Edits to a minibinder against a bacterial DUF2171 protein

The target was a bacterial DUF2171 domain-containing protein, possibly just one domain of it. The site in question combined strands and loops, with both hydrophobic and charged side chains.

Target sequence: MVERSELHEGMPVWTHRGEKLGYVVEVTDEEFIVEKGMLVWRKGYAVPLEDVREIVADEVYLNHGPDSLLSGPREIERPAKRTTH

Starting minibinder, 63 residues: GLVFEEPILFDMPIDGKDAFLLVNKKGTLYLRYDGYRLRTTDPEIVRLHVALFTERYERLAAQ

Predicted starting complex, target first:
Amino acid sequence: MVERSELHEGMPVWTHRGEKLGYVVEVTDEEFIVEKGMLVWRKGYAVPLEDVREIVADEVYLNHGPDSLLSGPREIERPAKRTTH
Amino acid sequence: GLVFEEPILFDMPIDGKDAFLLVNKKGTLYLRYDGYRLRTTDPEIVRLHVALFTERYERLAAQ
């Protein structure tokens, strides 16, 4: 199990099938946030630290993908743009 | 008026290679491109790179 300090923003994240999930954009106590795409085509995932299989050459490899029923990345809502009305 | 701060993210190809730019809410820039990595809080460098990536994004969106 990897420690939180081994993760940093900017690391590419790969599923167990070798598909790029995105890049680390935030690390919290028990999860890290992975996002891919740009502006209006963004997708984000919350990934439990426990799903990290290994970190090799500054890249994160997971035990699961977003389609797993048990554990792994879960898709999250994109942050809403805040406006003043 | 509008008061707004959110992370800025670009994940797009530049010259056929994946390019990644993030500016988080604290104003830290993370860049990854073709083996090059940059982390900085210098606002001038941040503004320059955001402007460059925004221009590239707009050119892609116009195609």

All structures and changes in binding described here were predicted by computation, and none was observed in an experiment. Each candidate was made from the best design so far, called the reference, and compared with it.

1. Variant Y57R behaved as a compromised binder in the prediction. The edit replaced an aromatic ring in the binder's helix with a long, positively charged side chain. Neither version could be placed on the target with confidence, so contacts could not explain the loss, and the starting design remained the reference.

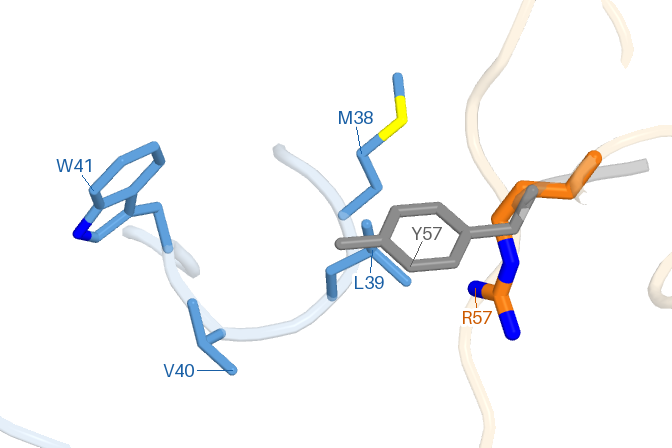
Y57R is shown near target M38, L39, V40 and W41, with the old side chain in gray, the new one in orange and target residues in blue. Dashes in these pictures mark polar contacts in a single prediction; the description keeps to bonds found in a majority of the models.

2. With Y57L, the binder was expected to bind about as before. Leucine kept the helix position hydrophobic while giving up the ring and hydroxyl. The binding mode was still uncertain, and the edit was not kept.

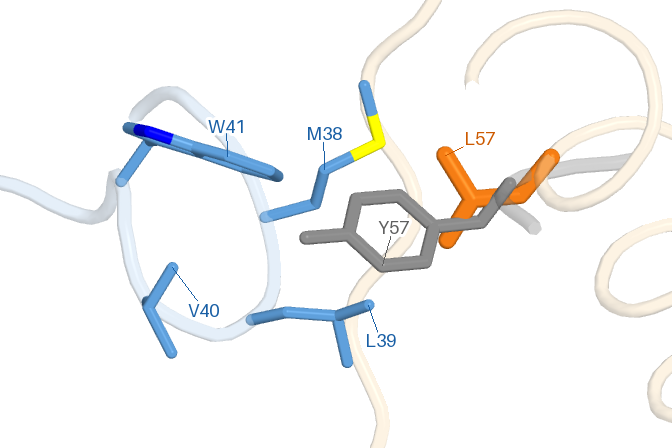
Y57L is shown with target M38, L39, V40 and W41.

3. When it came to F4E, predicted binding stayed roughly where it was. Trading a hydrophobic ring for a carboxylate was a big chemical change in the binder's N-terminal loop, but there was no dependable pose on either side of it. The reference kept F4.

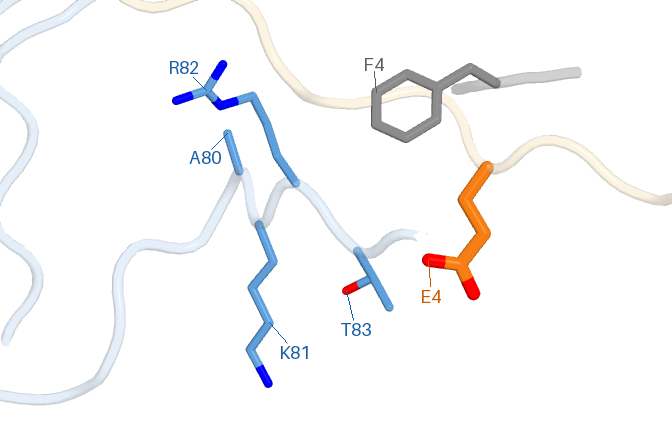
F4E appears beside target A80, K81, R82 and T83.

4. Variant V3F was modelled as about equivalent to the reference. Putting a larger, aromatic side chain in the same loop left the binder without a defined seat on the target, and the edit was dropped.

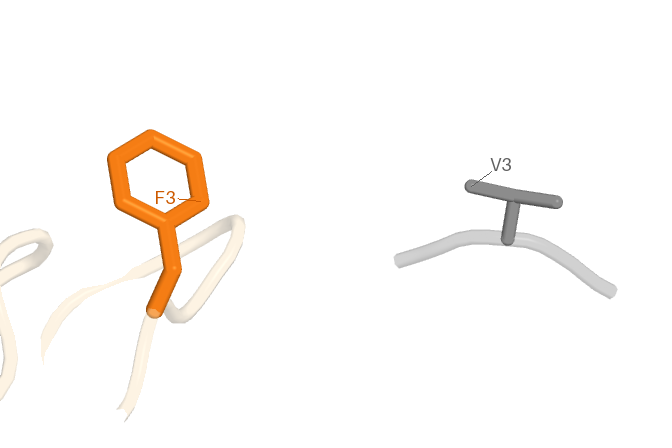
V3F is shown with the old binder laid onto the new pose and no target residue near enough to draw.

5. With V3Y, the computed binding was again much the same. Tyrosine added a hydroxyl capable of hydrogen bonding, yet the placement stayed unresolved. Neither aromatic residue offered an advantage here, so valine stayed.

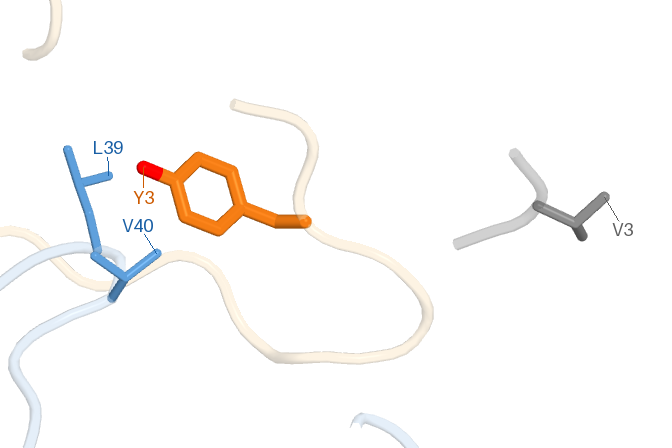
V3Y is shown near target L39 and V40, with the old binder laid onto the new pose.

6. As for L9M, predicted binding got better, and a well-defined complex emerged where there had been none. M9, in the binder's first strand, lay against target E35, K36, G37 and R42, while its backbone hydrogen bonded to the backbone of target L39. Charged residues have hydrocarbon stems that can support hydrophobic packing, and methionine's longer reach may have suited this surface better than leucine's compact fork. L9M became the reference.

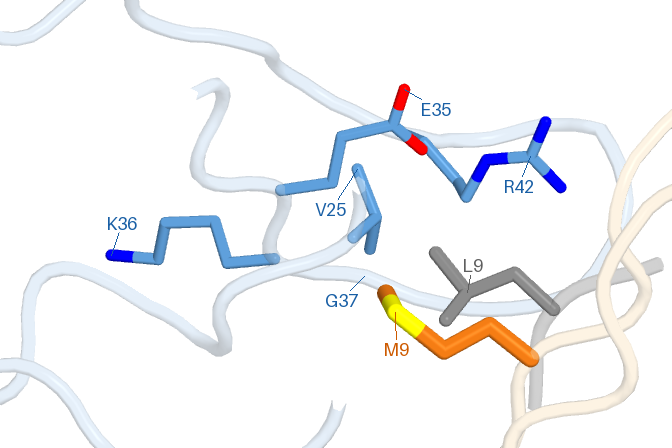
L9M is shown among target V25, E35, K36, G37 and R42.

7. Variant F20V came out as a weaker predicted binder. In the reference, F20 in the binder's second strand rested on target G10 and Y23, whereas with valine the pose became unreliable. Glycine leaves its backbone exposed to a flat ring, and short, branched valine probably could not cover that patch. F20 was retained.

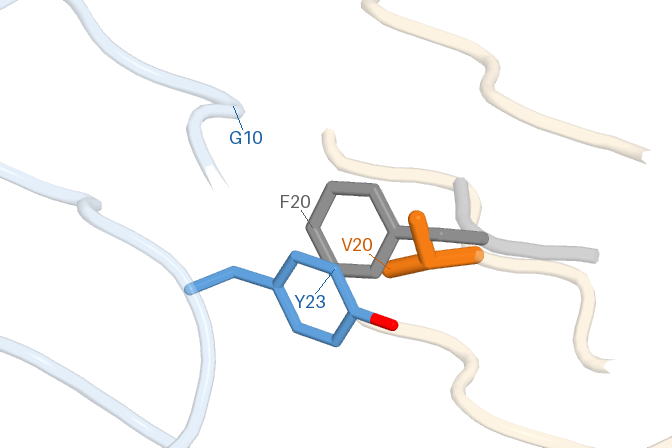
F20V appears with target G10 and Y23.

8. With P7N, the binder was predicted to hold the target about as well as before. This loop position hydrogen bonded through its backbone to target R42 with either residue, which may explain the tolerance. A salt bridge also appeared between binder D18 and target K20, without a clear overall benefit, and the edit was not adopted.

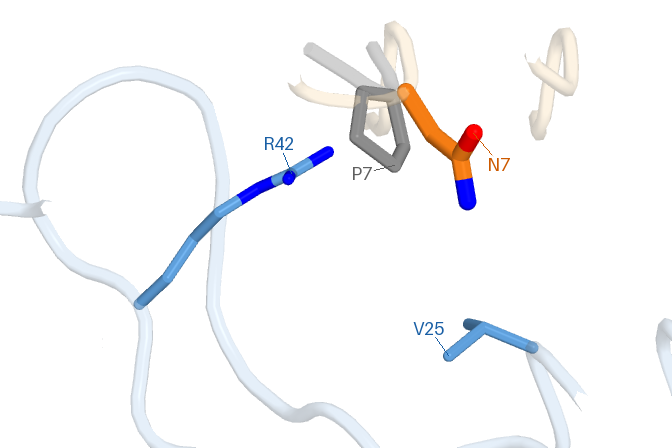
P7N is shown beside target V25 and R42.

9. When it came to F20S, modelled binding got far worse. Small, polar serine offered little to replace the ring's packing against target G10 and Y23, the likely reason the binder no longer had a convincing placement. The reference was unchanged.

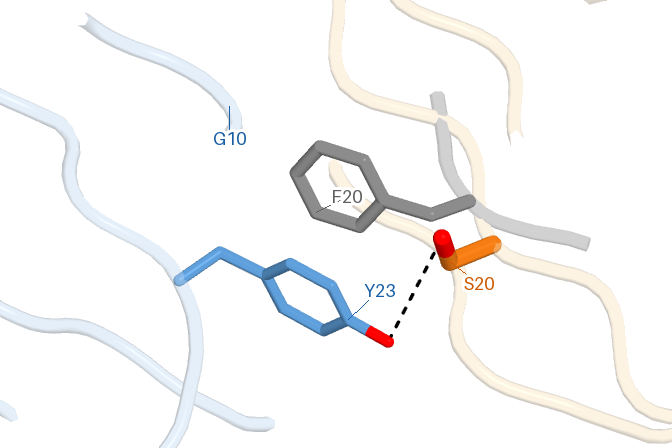
F20S is shown with target G10 and Y23.

10. Variant F20K behaved as a severely compromised binder in the calculation and was discarded. The defined pose, in which F20 met target G10 and Y23, was lost again. Lysine had ample length, but a flexible chain ending in a charge was apparently a poor substitute for a flat, nonpolar face.

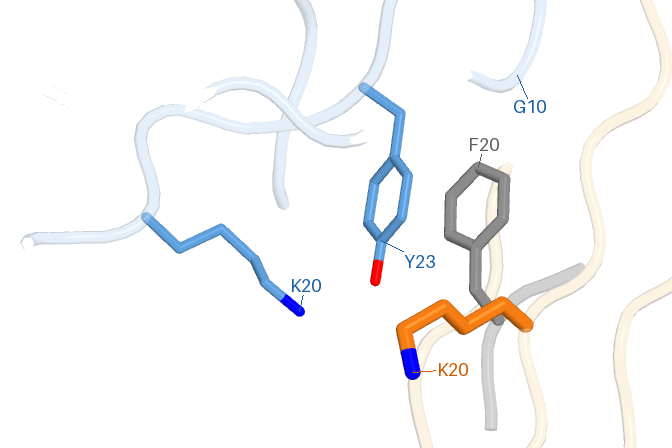
F20K is shown near target G10, K20 and Y23.

11. With R32I, the binder was expected to bind less avidly. R32, in its third strand, had leaned on target P12 and formed salt bridges with target D58 and E59. Isoleucine could supply hydrophobic surface but could not pair with those acids, which plausibly explained why the placement became uncertain. Arginine stayed.

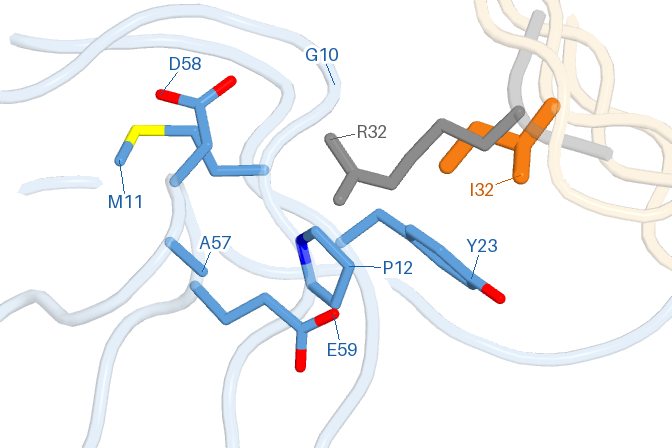
R32I is shown with nearby target residues, including P12, D58 and E59.

12. In the case of F10I, computed binding got worse. F10 in the binder's first strand had packed against target L39, and the isoleucine variant gave no trustworthy pose. Hydrophobic character alone seemed insufficient, perhaps because the contact depended on the ring's breadth and reach. The edit was set aside.

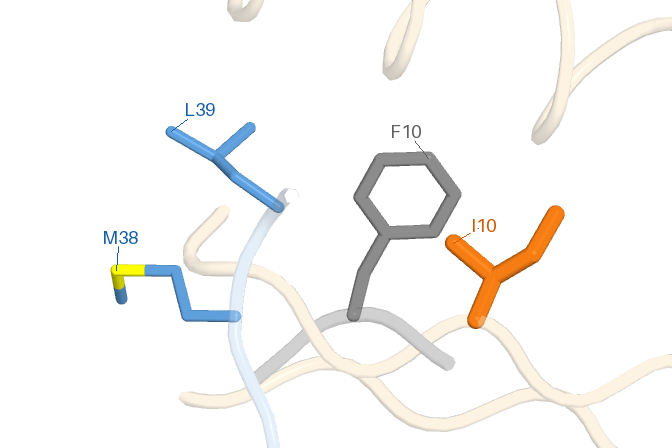
F10I appears beside target M38 and L39.

13. Variant M9G was a poorer binder by prediction and was not kept. Glycine removed the side chain that had lain along target E35, K36, G37 and R42, and the complex became ill defined. Although glycine could in principle still make the backbone hydrogen bond to target L39, the missing bulk and a floppier strand probably counted against it.

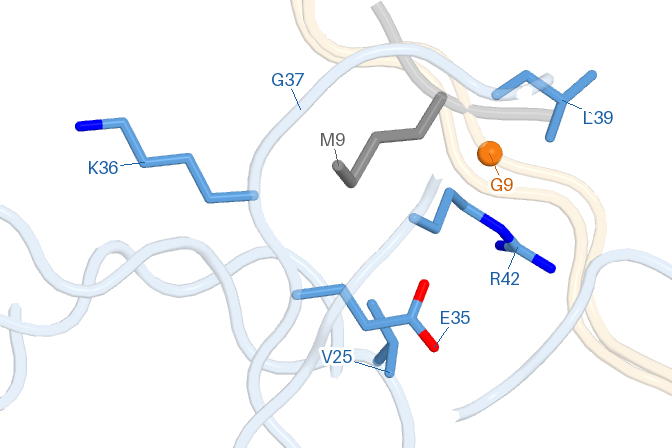
M9G is shown among target V25, E35, K36, G37, L39 and R42.

14. With M9F, the modelled binder bound about as avidly as the reference. The ring kept contact with target E35, K36 and R42 and reached V25, but the position lost its packing on target G37 and its backbone bond to L39. Elsewhere, binder D11 gained packing and a hydrogen bond to the backbone of target G37, and binder D18 formed a salt bridge with target K20. Meanwhile, binder P7 lost its bond to target R42, and binder F10 came away from target L39. The gains and losses seemed to cancel, and M9 stayed.

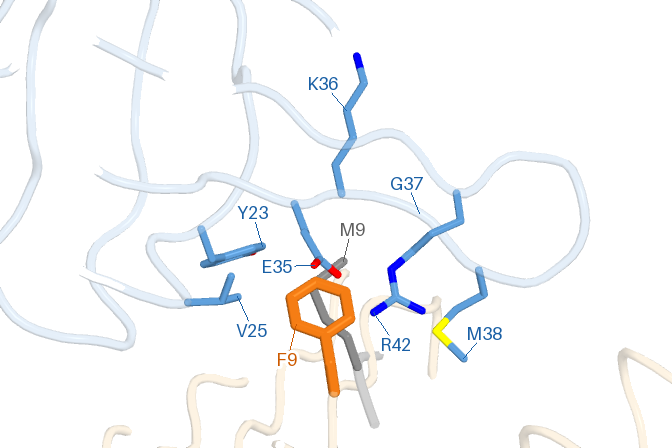
M9F is shown with surrounding target residues, including V25, E35, K36, G37 and R42.

15. As for F10T, predicted binding declined. Threonine replaced the ring that had touched target L39 with a small, partly polar group, and the binder could no longer be placed reliably. Like isoleucine, it branched close to the backbone and probably lacked the shape this contact needed. The reference kept F10.

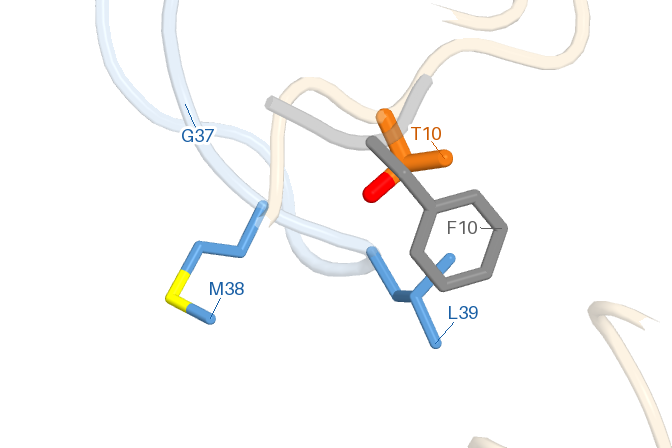
F10T is shown near target G37, M38 and L39.

16. Variant F20Y behaved as a much weaker binder in the prediction. Tyrosine preserved the ring that had rested on target G10 and Y23, yet no dependable pose remained. The added hydroxyl may have crowded the patch or been buried without a hydrogen bonding partner. Phenylalanine stayed, having outperformed smaller, charged and closely related replacements.

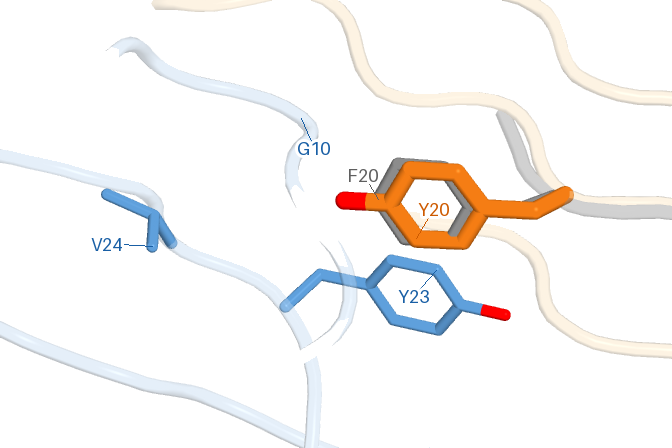
F20Y appears with target G10, Y23 and V24.

17. With E6Y, the binder was predicted to bind far more avidly. E6 in its N-terminal loop had formed a salt bridge with target R42, whereas Y6 made no persistent contact with the target. Binder E5 gained packing against target K81, and binder D11 lost its contact with target Y23. These shifts did not explain so large a gain, though an indirect effect on the loop's conformation was possible. E6Y+L9M became the reference.

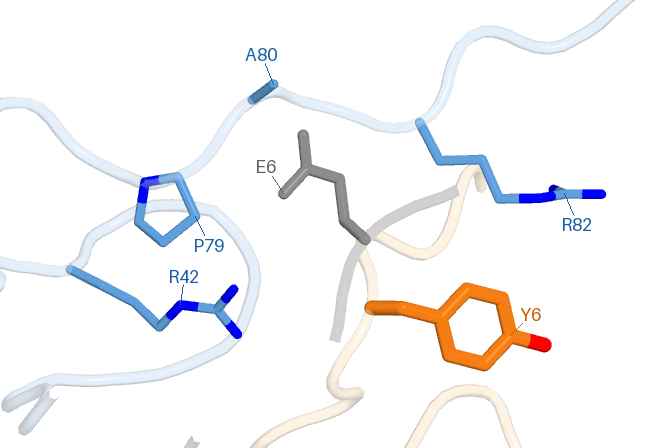
E6Y is shown near target R42, P79, A80 and R82.

18. When it came to L22M, computed binding got better. In the binder's second strand, methionine kept leucine's contact with target V25 and also reached target E9. Farther off, binder L2 and F4 settled against target L39, and binder V3 against target V40, while packing was lost between binder M9 and target K36 and between binder N24 and target E9. The longer, more flexible side chain may have allowed a small reseating that brought the N-terminal loop in. The reference became E6Y+L9M+L22M.

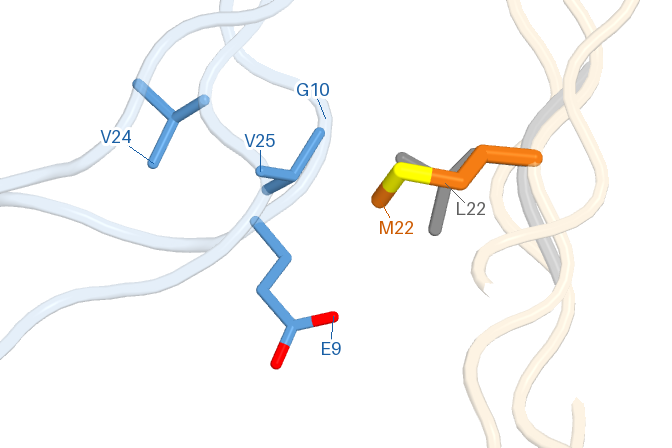
L22M is shown with target E9, G10, V24 and V25.

19. Variant P7N, made on this newer reference, was modelled as a compromised binder. The backbone hydrogen bond to target R42 survived, but proline's packing against target V25 was lost, as were the contacts of binder L2, V3 and F4 with target L39 and V40. A new contact between binder F10 and target M38 did not compensate. The same edit had been neutral in candidate 8, which suggested that proline's ring and rigidity mattered more once the loop lay against the target. P7 was retained.

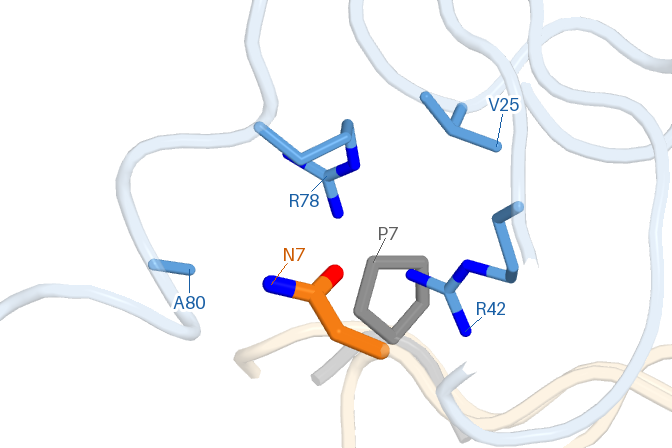
P7N is shown beside target V25, R42, R78 and A80.

The best design overall was E6Y+L9M+L22M, with far better predicted binding than the start and a confidently modelled interface.

Final sequence: GLVFEYPIMFDMPIDGKDAFLMVNKKGTLYLRYDGYRLRTTDPEIVRLHVALFTERYERLAAQ

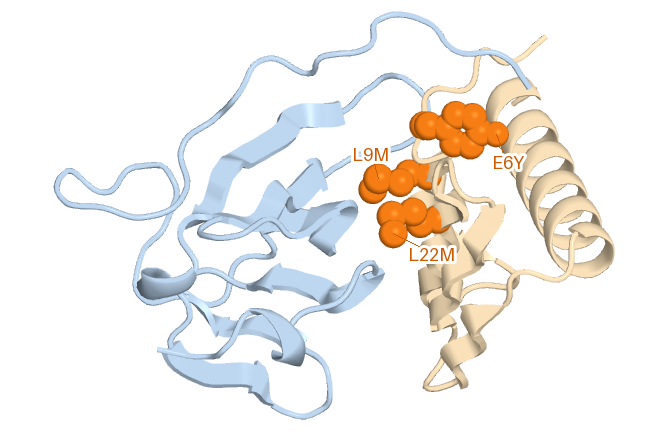
The whole final complex is shown with the target in pale blue, the binder in pale orange and the side chains that differ from the start as orange spheres.

Taken together, the predictions favored sizeable nonpolar side chains on the binder's first two strands. That meant methionine at position 9 against target E35 and R42, with phenylalanine about as good, and phenylalanine at 10 against target L39. It also meant phenylalanine at 20 against target Y23, and methionine at 22 across target E9 and V25. The target's acidic D58 and E59 favored a positive partner, supplied by binder R32. In the final model, binder R37 also paired with target D58, and binder Y57 covered target M38, L39 and W41, though neither was edited once a clear pose existed.

In the binder's N-terminal loop, the predictions favored proline at 7, with residues 2 to 4 lying on target L39 and V40, and tyrosine over glutamate at 6, for reasons the contacts left open. They disfavored glycine at 9, isoleucine or threonine at 10, isoleucine at 32 and, in the starting design, arginine at 57. The heaviest predicted penalties came from putting a polar or charged group at binder position 20, even one as small as tyrosine's hydroxyl.